# A minibinder against a Nocardia PE domain-containing protein

The target, a Nocardia PE domain-containing protein or one domain of it: MAQKVTIDYGQADIAAFKQGALSGHIKFDPDVVDDMVRVYDDLIDGLQKEIKSIEKITNVNNFGGFPSTQQLAEGFGRKADEYATVLKQFVVGATQLQEAYLIAGGKIKDAEAKNAQLIRIAGEGNPAQ

The starting binder, 63 residues long: EDEEEMKKIMRRFPLRFARKMLKALEKFEDDWDDDDDVFARAKIVLKRIEAFAEKSDKPAEKY

In silico complex, binder last:
Amino acid sequence: MAQKVTIDYGQADIAAFKQGALSGHIKFDPDVVDDMVRVYDDLIDGLQKEIKSIEKITNVNNFGGFPSTQQLAEGFGRKADEYATVLKQFVVGATQLQEAYLIAGGKIKDAEAKNAQLIRIAGEGNPAQ
Amino acid sequence: EDEEEMKKIMRRFPLRFARKMLKALEKFEDDWDDDDDVFARAKIVLKRIEAFAEKSDKPAEKY
Repeated sequence: MAQKVTIDYGQADIAAFKQGALSGHIKFDPDVVDDMVRVYDDLIDGLQKEIKSIEKITNVNNFGGFPSTQQLAEGFGRKADEYATVLKQFVVGATQLQEAYLIAGGKIKDAEAKNAQLIRIAGEGNPAQ
Repeated sequence: EDEEEMKKIMRRFPLRFARKMLKALEKFEDDWDDDDDVFARAKIVLKRIEAFAEKSDKPAEKY
């Protein structure tokens, strides 16, 4: 089934930035890169907290019992799911952007840590193994 | 030549990213109160990213 909504946050541009940085063609000042990454860390933290808050609300609303409450809950739940999906995509995009800029700043170990963070964000549901 | 173009785009891309996020979130602003944490944080981040982009454009900025 296709995703409900897909935000174009510049995925292709970010991929091109990463390749240019990996090849050594693009270099940025490491201190400027660190400042940008720090700002985006704050953004990511806020987005993830909001996502968790929304997921709590949608879980409660999905079990409403009365028809009129159920109709309102379904509309609210659909909007909340869409909102969370948008927020999650921006978390992924922000993390991918940080990775590309860290590579361009010569901070390869930090870039690897961001890639690991991205994998955890996308696949963090498998502790049962 | 293409390299210089890409560096220019990369320098301004954090600002473009933040603006795309704010625009996407506006869709939900009418459904939520105006002081939601996400909107407040996004505005703060946009201001910080604007300052970042301004520093990157100035030739006198420390490296």

The site is largely helical. The binder's two helices cover nonpolar and aromatic target residues, including Phe17, Tyr40, Leu43, Tyr83 and Phe90, and form salt bridges with target Asp42, Lys79 and Glu82. All structures and binding changes here are computed, and none is confirmed by measurement. Each candidate carries mutations in the current lead, initially the starting binder, and is compared with it.

1. Carrying serine 56 to lysine, the binder is predicted to be weaker than the current lead. The serine has no steady partner, and the candidate cannot be placed reliably on the target, so contacts offer no explanation. The lead stands.

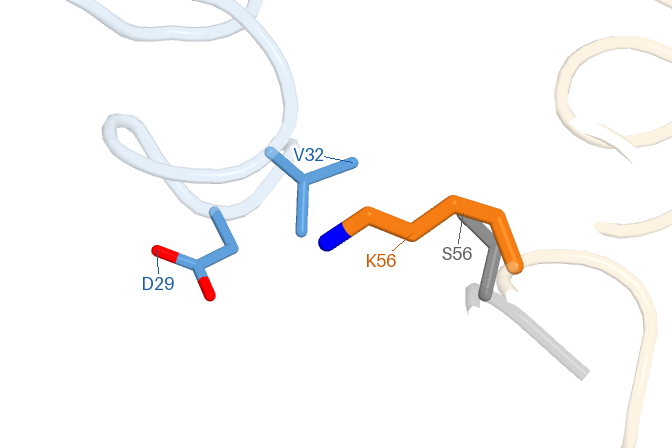
Serine 56 (gray) to lysine (orange), overlaid on the earlier pose, with target Asp29 and Val32 (blue). Only one of the repeated predictions is pictured each time, with dashes for its possible hydrogen bonds; the discussion ignores those that don't recur across predictions.

2. For phenylalanine 17 to leucine, the prediction is that binding worsens. The ring lies among target Tyr9, Tyr40, Phe90, Gly93, Ala94 and Leu97. Leucine may fill that space less well, but its pose is too uncertain to tell. It is dropped.

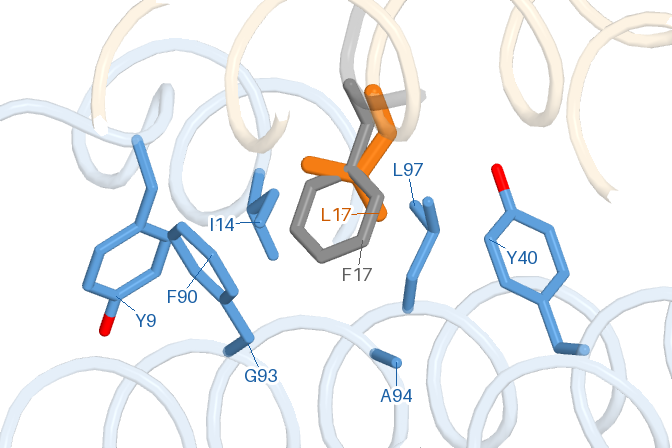
Phenylalanine 17 to leucine, with target residues including Tyr9, Tyr40, Phe90 and Leu97.

3. In the candidate with isoleucine 9 to phenylalanine and serine 56 to isoleucine, predicted recognition about equals the lead's. Position 9 trades target Phe17 for Asp13, while Ile56 reaches target Val32. These contacts bring no evident net gain, and the lead is unchanged.

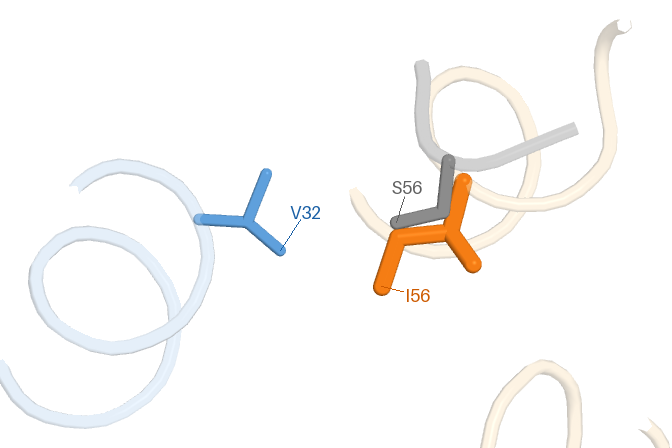
Serine 56 to isoleucine, with target Val32.

4. With arginine 16 to tyrosine, phenylalanine 17 to alanine and valine 38 to phenylalanine, the binder is expected to bind much as before. In a shifted pose, Tyr16 rests against target Asp13, and Ala17 touches only target Asp13 and Leu97. Phe38 adds target Gly46, Leu47 and Leu87, perhaps offsetting the lost ring. None is kept.

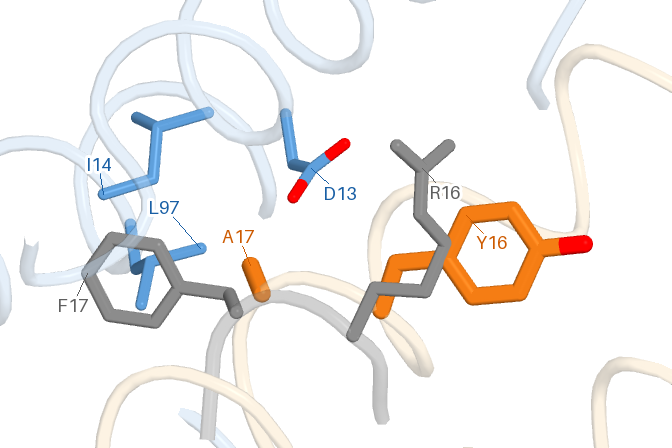
Phenylalanine 17 to alanine and arginine 16 to tyrosine, overlaid on the new pose, with target Asp13, Ile14 and Leu97.

5. When methionine 6 to isoleucine, isoleucine 9 to phenylalanine and tryptophan 32 to phenylalanine are combined, modelled binding improves. Position 6 loses target Ile26, and Phe9 touches both Asp13 and Phe17 of the target. Where the tryptophan meets only target Tyr83, Phe32 also reaches Phe76, Lys79 and Ala80. The smaller ring may fit better, though its share is not isolated. This becomes the lead.

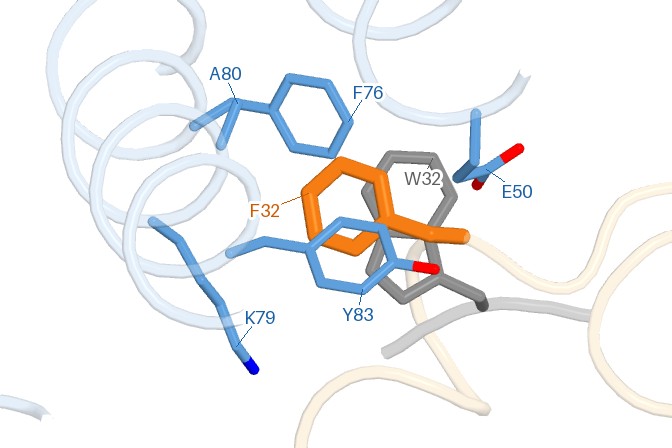
Tryptophan 32 to phenylalanine, with target Glu50, Phe76, Lys79, Ala80 and Tyr83.

6. With methionine 21 to leucine and proline 59 to leucine, computed recognition improves over the lead. The pose shifts, and position 21 keeps target Phe90 but loses Leu43 and Leu47. Leu59 meets target Asp35 and Met36, where proline has no steady contact, and may also steady the second helix by restoring a backbone hydrogen-bond donor. Both mutations carry forward.

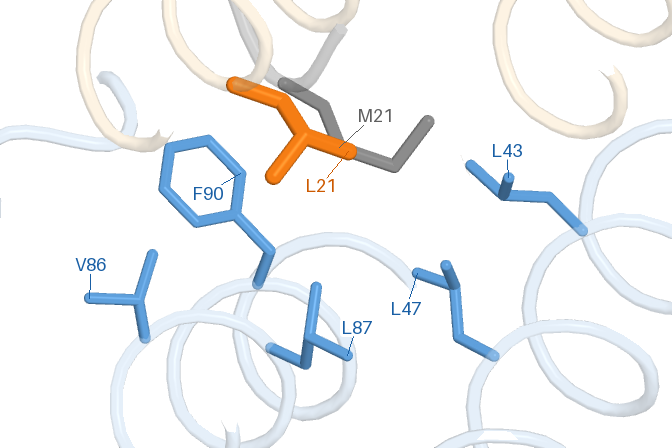
Methionine 21 to leucine, with target Leu43, Leu47, Val86, Leu87 and Phe90.

7. Bearing phenylalanine 28 to tyrosine, aspartate 31 to phenylalanine and serine 56 to isoleucine, the binder is predicted to be stronger. Tyr28 loses target Val86, but its hydroxyl allows a hydrogen bond to Glu82. Phe31 keeps target Lys79 and adds Phe76. Ile56 lies against target Met36 and Val39, whereas serine only grazes Val39. Added polar pairing and nonpolar burial could both contribute, and all three join the lead.

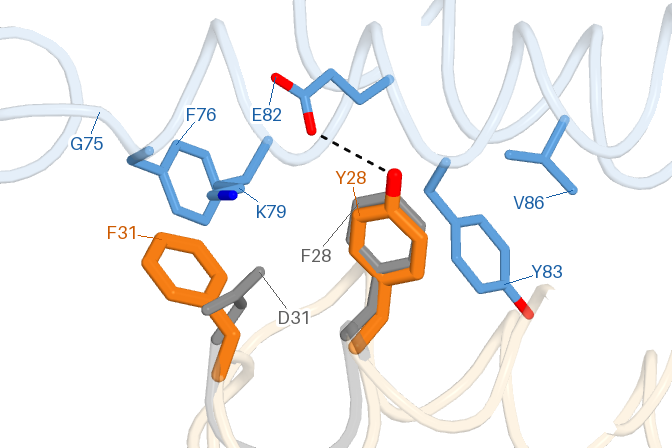
Phenylalanine 28 to tyrosine and aspartate 31 to phenylalanine, with target residues including Phe76, Lys79, Glu82 and Tyr83.

8. Under methionine 10 to alanine and phenylalanine 52 to valine, predicted binding worsens sharply. Position 10 moves from target Val32 and Met36 to Phe17, Ile26 and Phe28. Val52 retains target Val39, Tyr40 and Leu43, but with a smaller side chain. Either truncation could be responsible, and neither is kept.

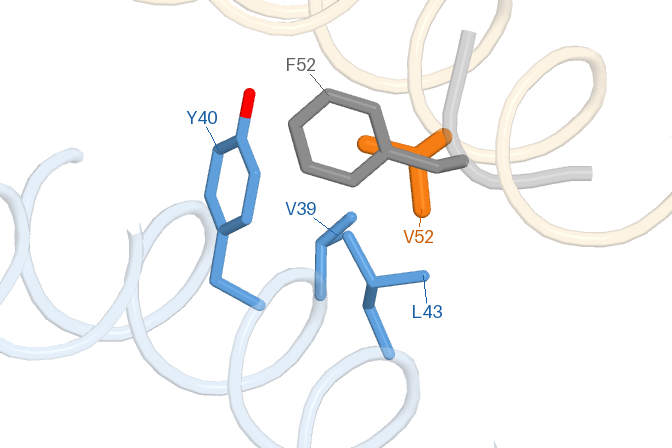
Phenylalanine 52 to valine, with target Val39, Tyr40 and Leu43.

9. With methionine 10 to alanine alone, modelled recognition is far poorer than in the lead. Ala10 again leaves target Val32 and Met36, and takes over the backbone hydrogen bond to target Tyr101 from binder Phe9, which also loses target Ile26 and Phe28. The long methionine apparently holds the first helix in register, and it stays.

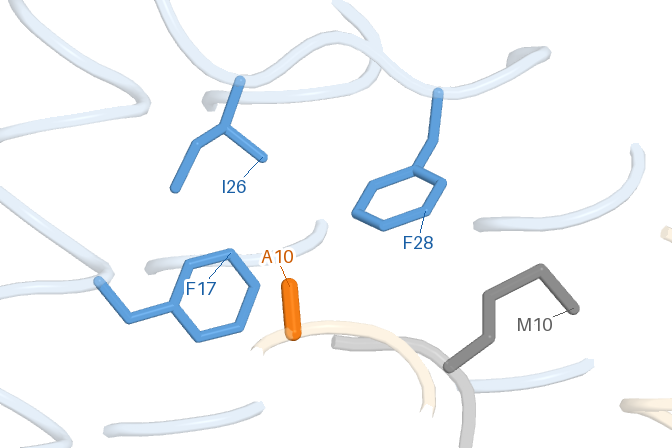
Methionine 10 to alanine, overlaid on the new pose, with target Phe17, Ile26 and Phe28.

10. Carrying alanine 24 to valine, phenylalanine 52 to valine and tyrosine 63 to asparagine, the binder is expected to be much weaker. Val24 keeps target Phe90, but the pose shifts and position 52 moves to target Asp35 and Met36. Asn63 loses the tyrosine's contact with target Val32 and its hydrogen bond to Asp35. The second helix seems less well anchored, and the candidate is set aside.

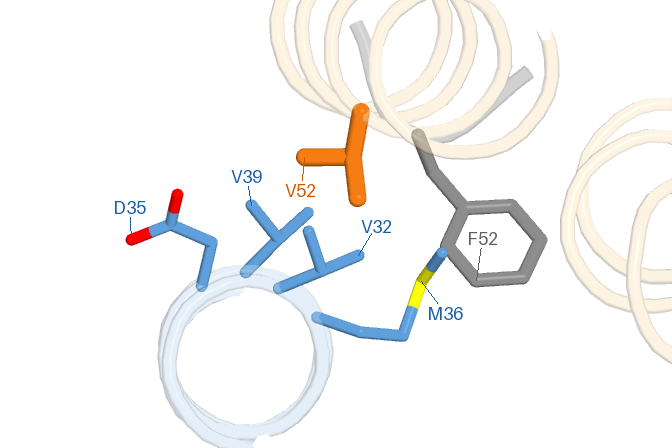
Phenylalanine 52 to valine, overlaid on the new pose, with target Val32, Asp35, Met36 and Val39.

11. For alanine 42 to isoleucine, the computation indicates that binding improves. Both side chains touch target Tyr83, and the larger one plausibly covers more of its ring. Elsewhere, binder Leu21 regains target Leu47 and binder Lys27 pairs with target Glu82, although binder Leu25 and Phe32 lose some contacts. This is the new lead.

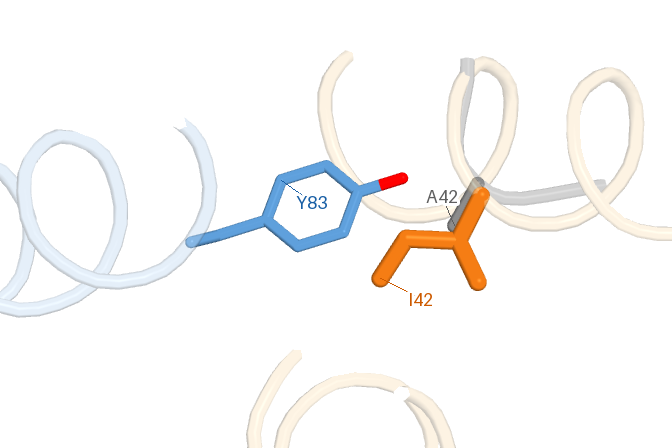
Alanine 42 to isoleucine, with target Tyr83.

12. In the candidate with phenylalanine 52 to valine and tyrosine 63 to asparagine, predicted recognition falls far below the lead's. The pose shifts, position 52 leaves target Val39, Tyr40 and Leu43 for Asp35 and Met36, and Asn63 finds no steady partner. Removing both rings is thus costly even without Val24. The lead stands.

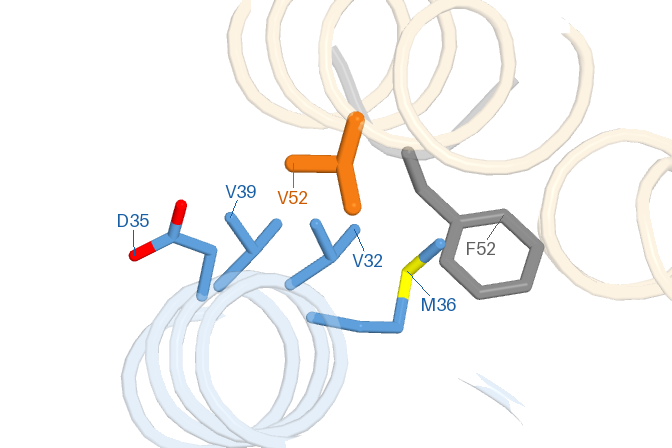
Phenylalanine 52 to valine, overlaid on the new pose, with target Val32, Asp35, Met36 and Val39.

13. With methionine 10 to alanine, valine 38 to isoleucine and phenylalanine 52 to valine, the binder is predicted to be far weaker. The pose shifts, and positions 10 and 52 both leave their partners. Position 38 exchanges target Ile54, Ile57 and Phe76 for Glu50, a poorer match for a hydrocarbon. Its own effect is obscured by the truncations, and nothing is retained.

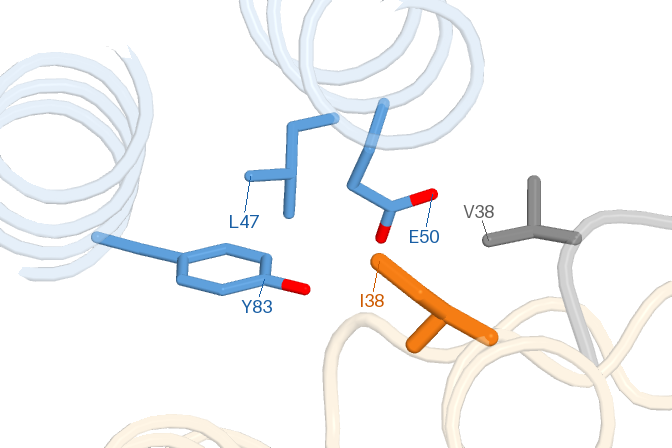
Valine 38 to isoleucine, overlaid on the new pose, with target Leu47, Glu50 and Tyr83.

14. When lysine 27 to phenylalanine, lysine 55 to arginine and tyrosine 63 to serine are combined, computed binding worsens greatly. Phe27 forfeits the salt bridge to target Glu82, though it removes a like-charge approach to Lys79. Position 55 leaves target Val39 and Asp42 to pair with Asp35, and Ser63 has no steady contact. These losses cannot be weighed separately, and the lead remains.

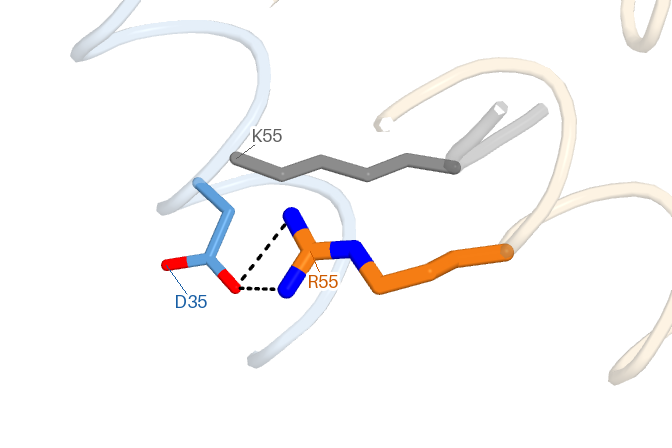
Lysine 55 to arginine, overlaid on the new pose, with target Asp35.

15. With alanine 24 to valine and tyrosine 63 to asparagine, expected recognition is much poorer than in the lead. Val24 adds target Val86 to Ile7 and Phe90, while Asn63 only brushes target Val32 and lacks the hydrogen bond to Asp35. The tyrosine's loss is a likely cause, but crowding by valine cannot be excluded. Both are discarded.

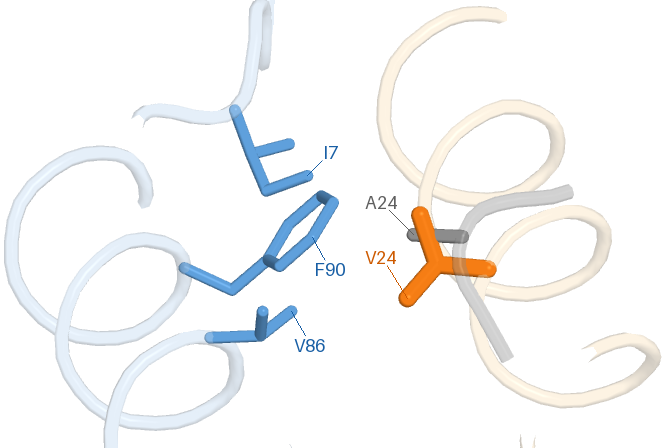
Alanine 24 to valine, with target Ile7, Val86 and Phe90.

16. Carrying only phenylalanine 52 to valine, the binder is predicted to be far weaker. Valine still meets target Val39, Tyr40 and Leu43, yet binder Phe9 loses target Ile26 and Phe28. The ring's bulk probably helps seat both helices, something unchanged neighbors alone would not reveal. Phe52 stays.

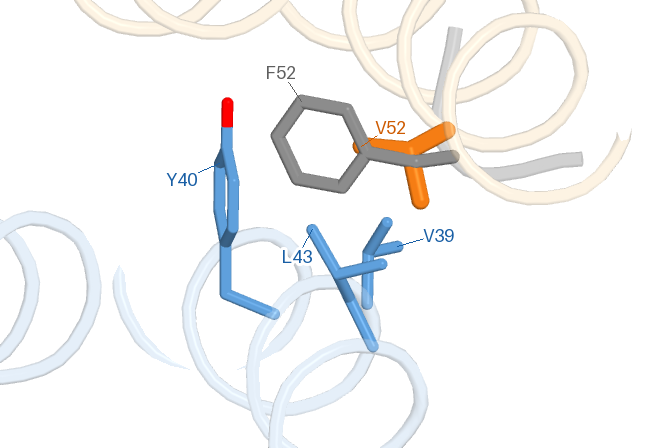
Phenylalanine 52 to valine, with target Val39, Tyr40 and Leu43.

The best design is candidate 11, which accumulates the mutations of candidates 5, 6, 7 and 11. It has a confidently modelled interface and is predicted to bind far better than the start.

Its sequence: EDEEEIKKFMRRFPLRFARKLLKALEKYEDFFDDDDDVFARIKIVLKRIEAFAEKIDKLAEKY

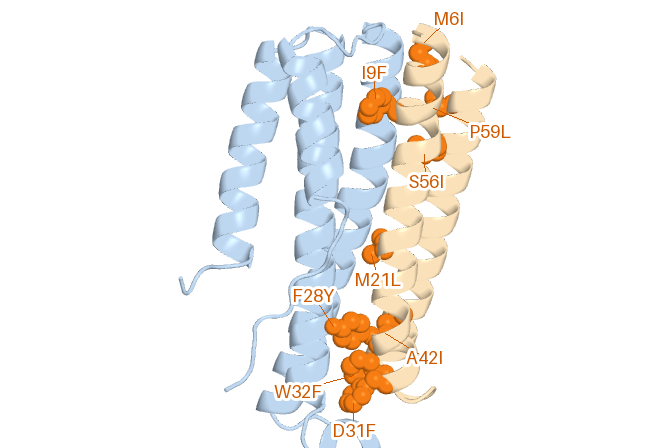
The final complex, with the target pale blue, the binder pale orange and side chains differing from the start as orange spheres.

Against this target, the predictions favor substantial nonpolar side chains along both helices. Single mutations support binder Met10 against target Val32, Phe52 against target Val39, Tyr40 and Leu43, and Ile42 against target Tyr83. Binder Phe17 is also preferred to leucine beside target Phe90 and Leu97, although alanine is tolerated alongside other changes.

Evidence from combined mutations favors binder Phe31 and Phe32 around target Phe76 and Lys79, and Ile56 and Leu59 over target Met36 and Val39. It also favors tyrosines at binder positions 28 and 63, which offer both a ring and a hydrogen bond, to target Glu82 and Asp35 respectively. The predictions argue against shrinking binder positions 10 or 52, against lysine at 56 and, less conclusively, against small polar residues at 63 or disturbing the salt bridges of binder Lys27 and Lys55.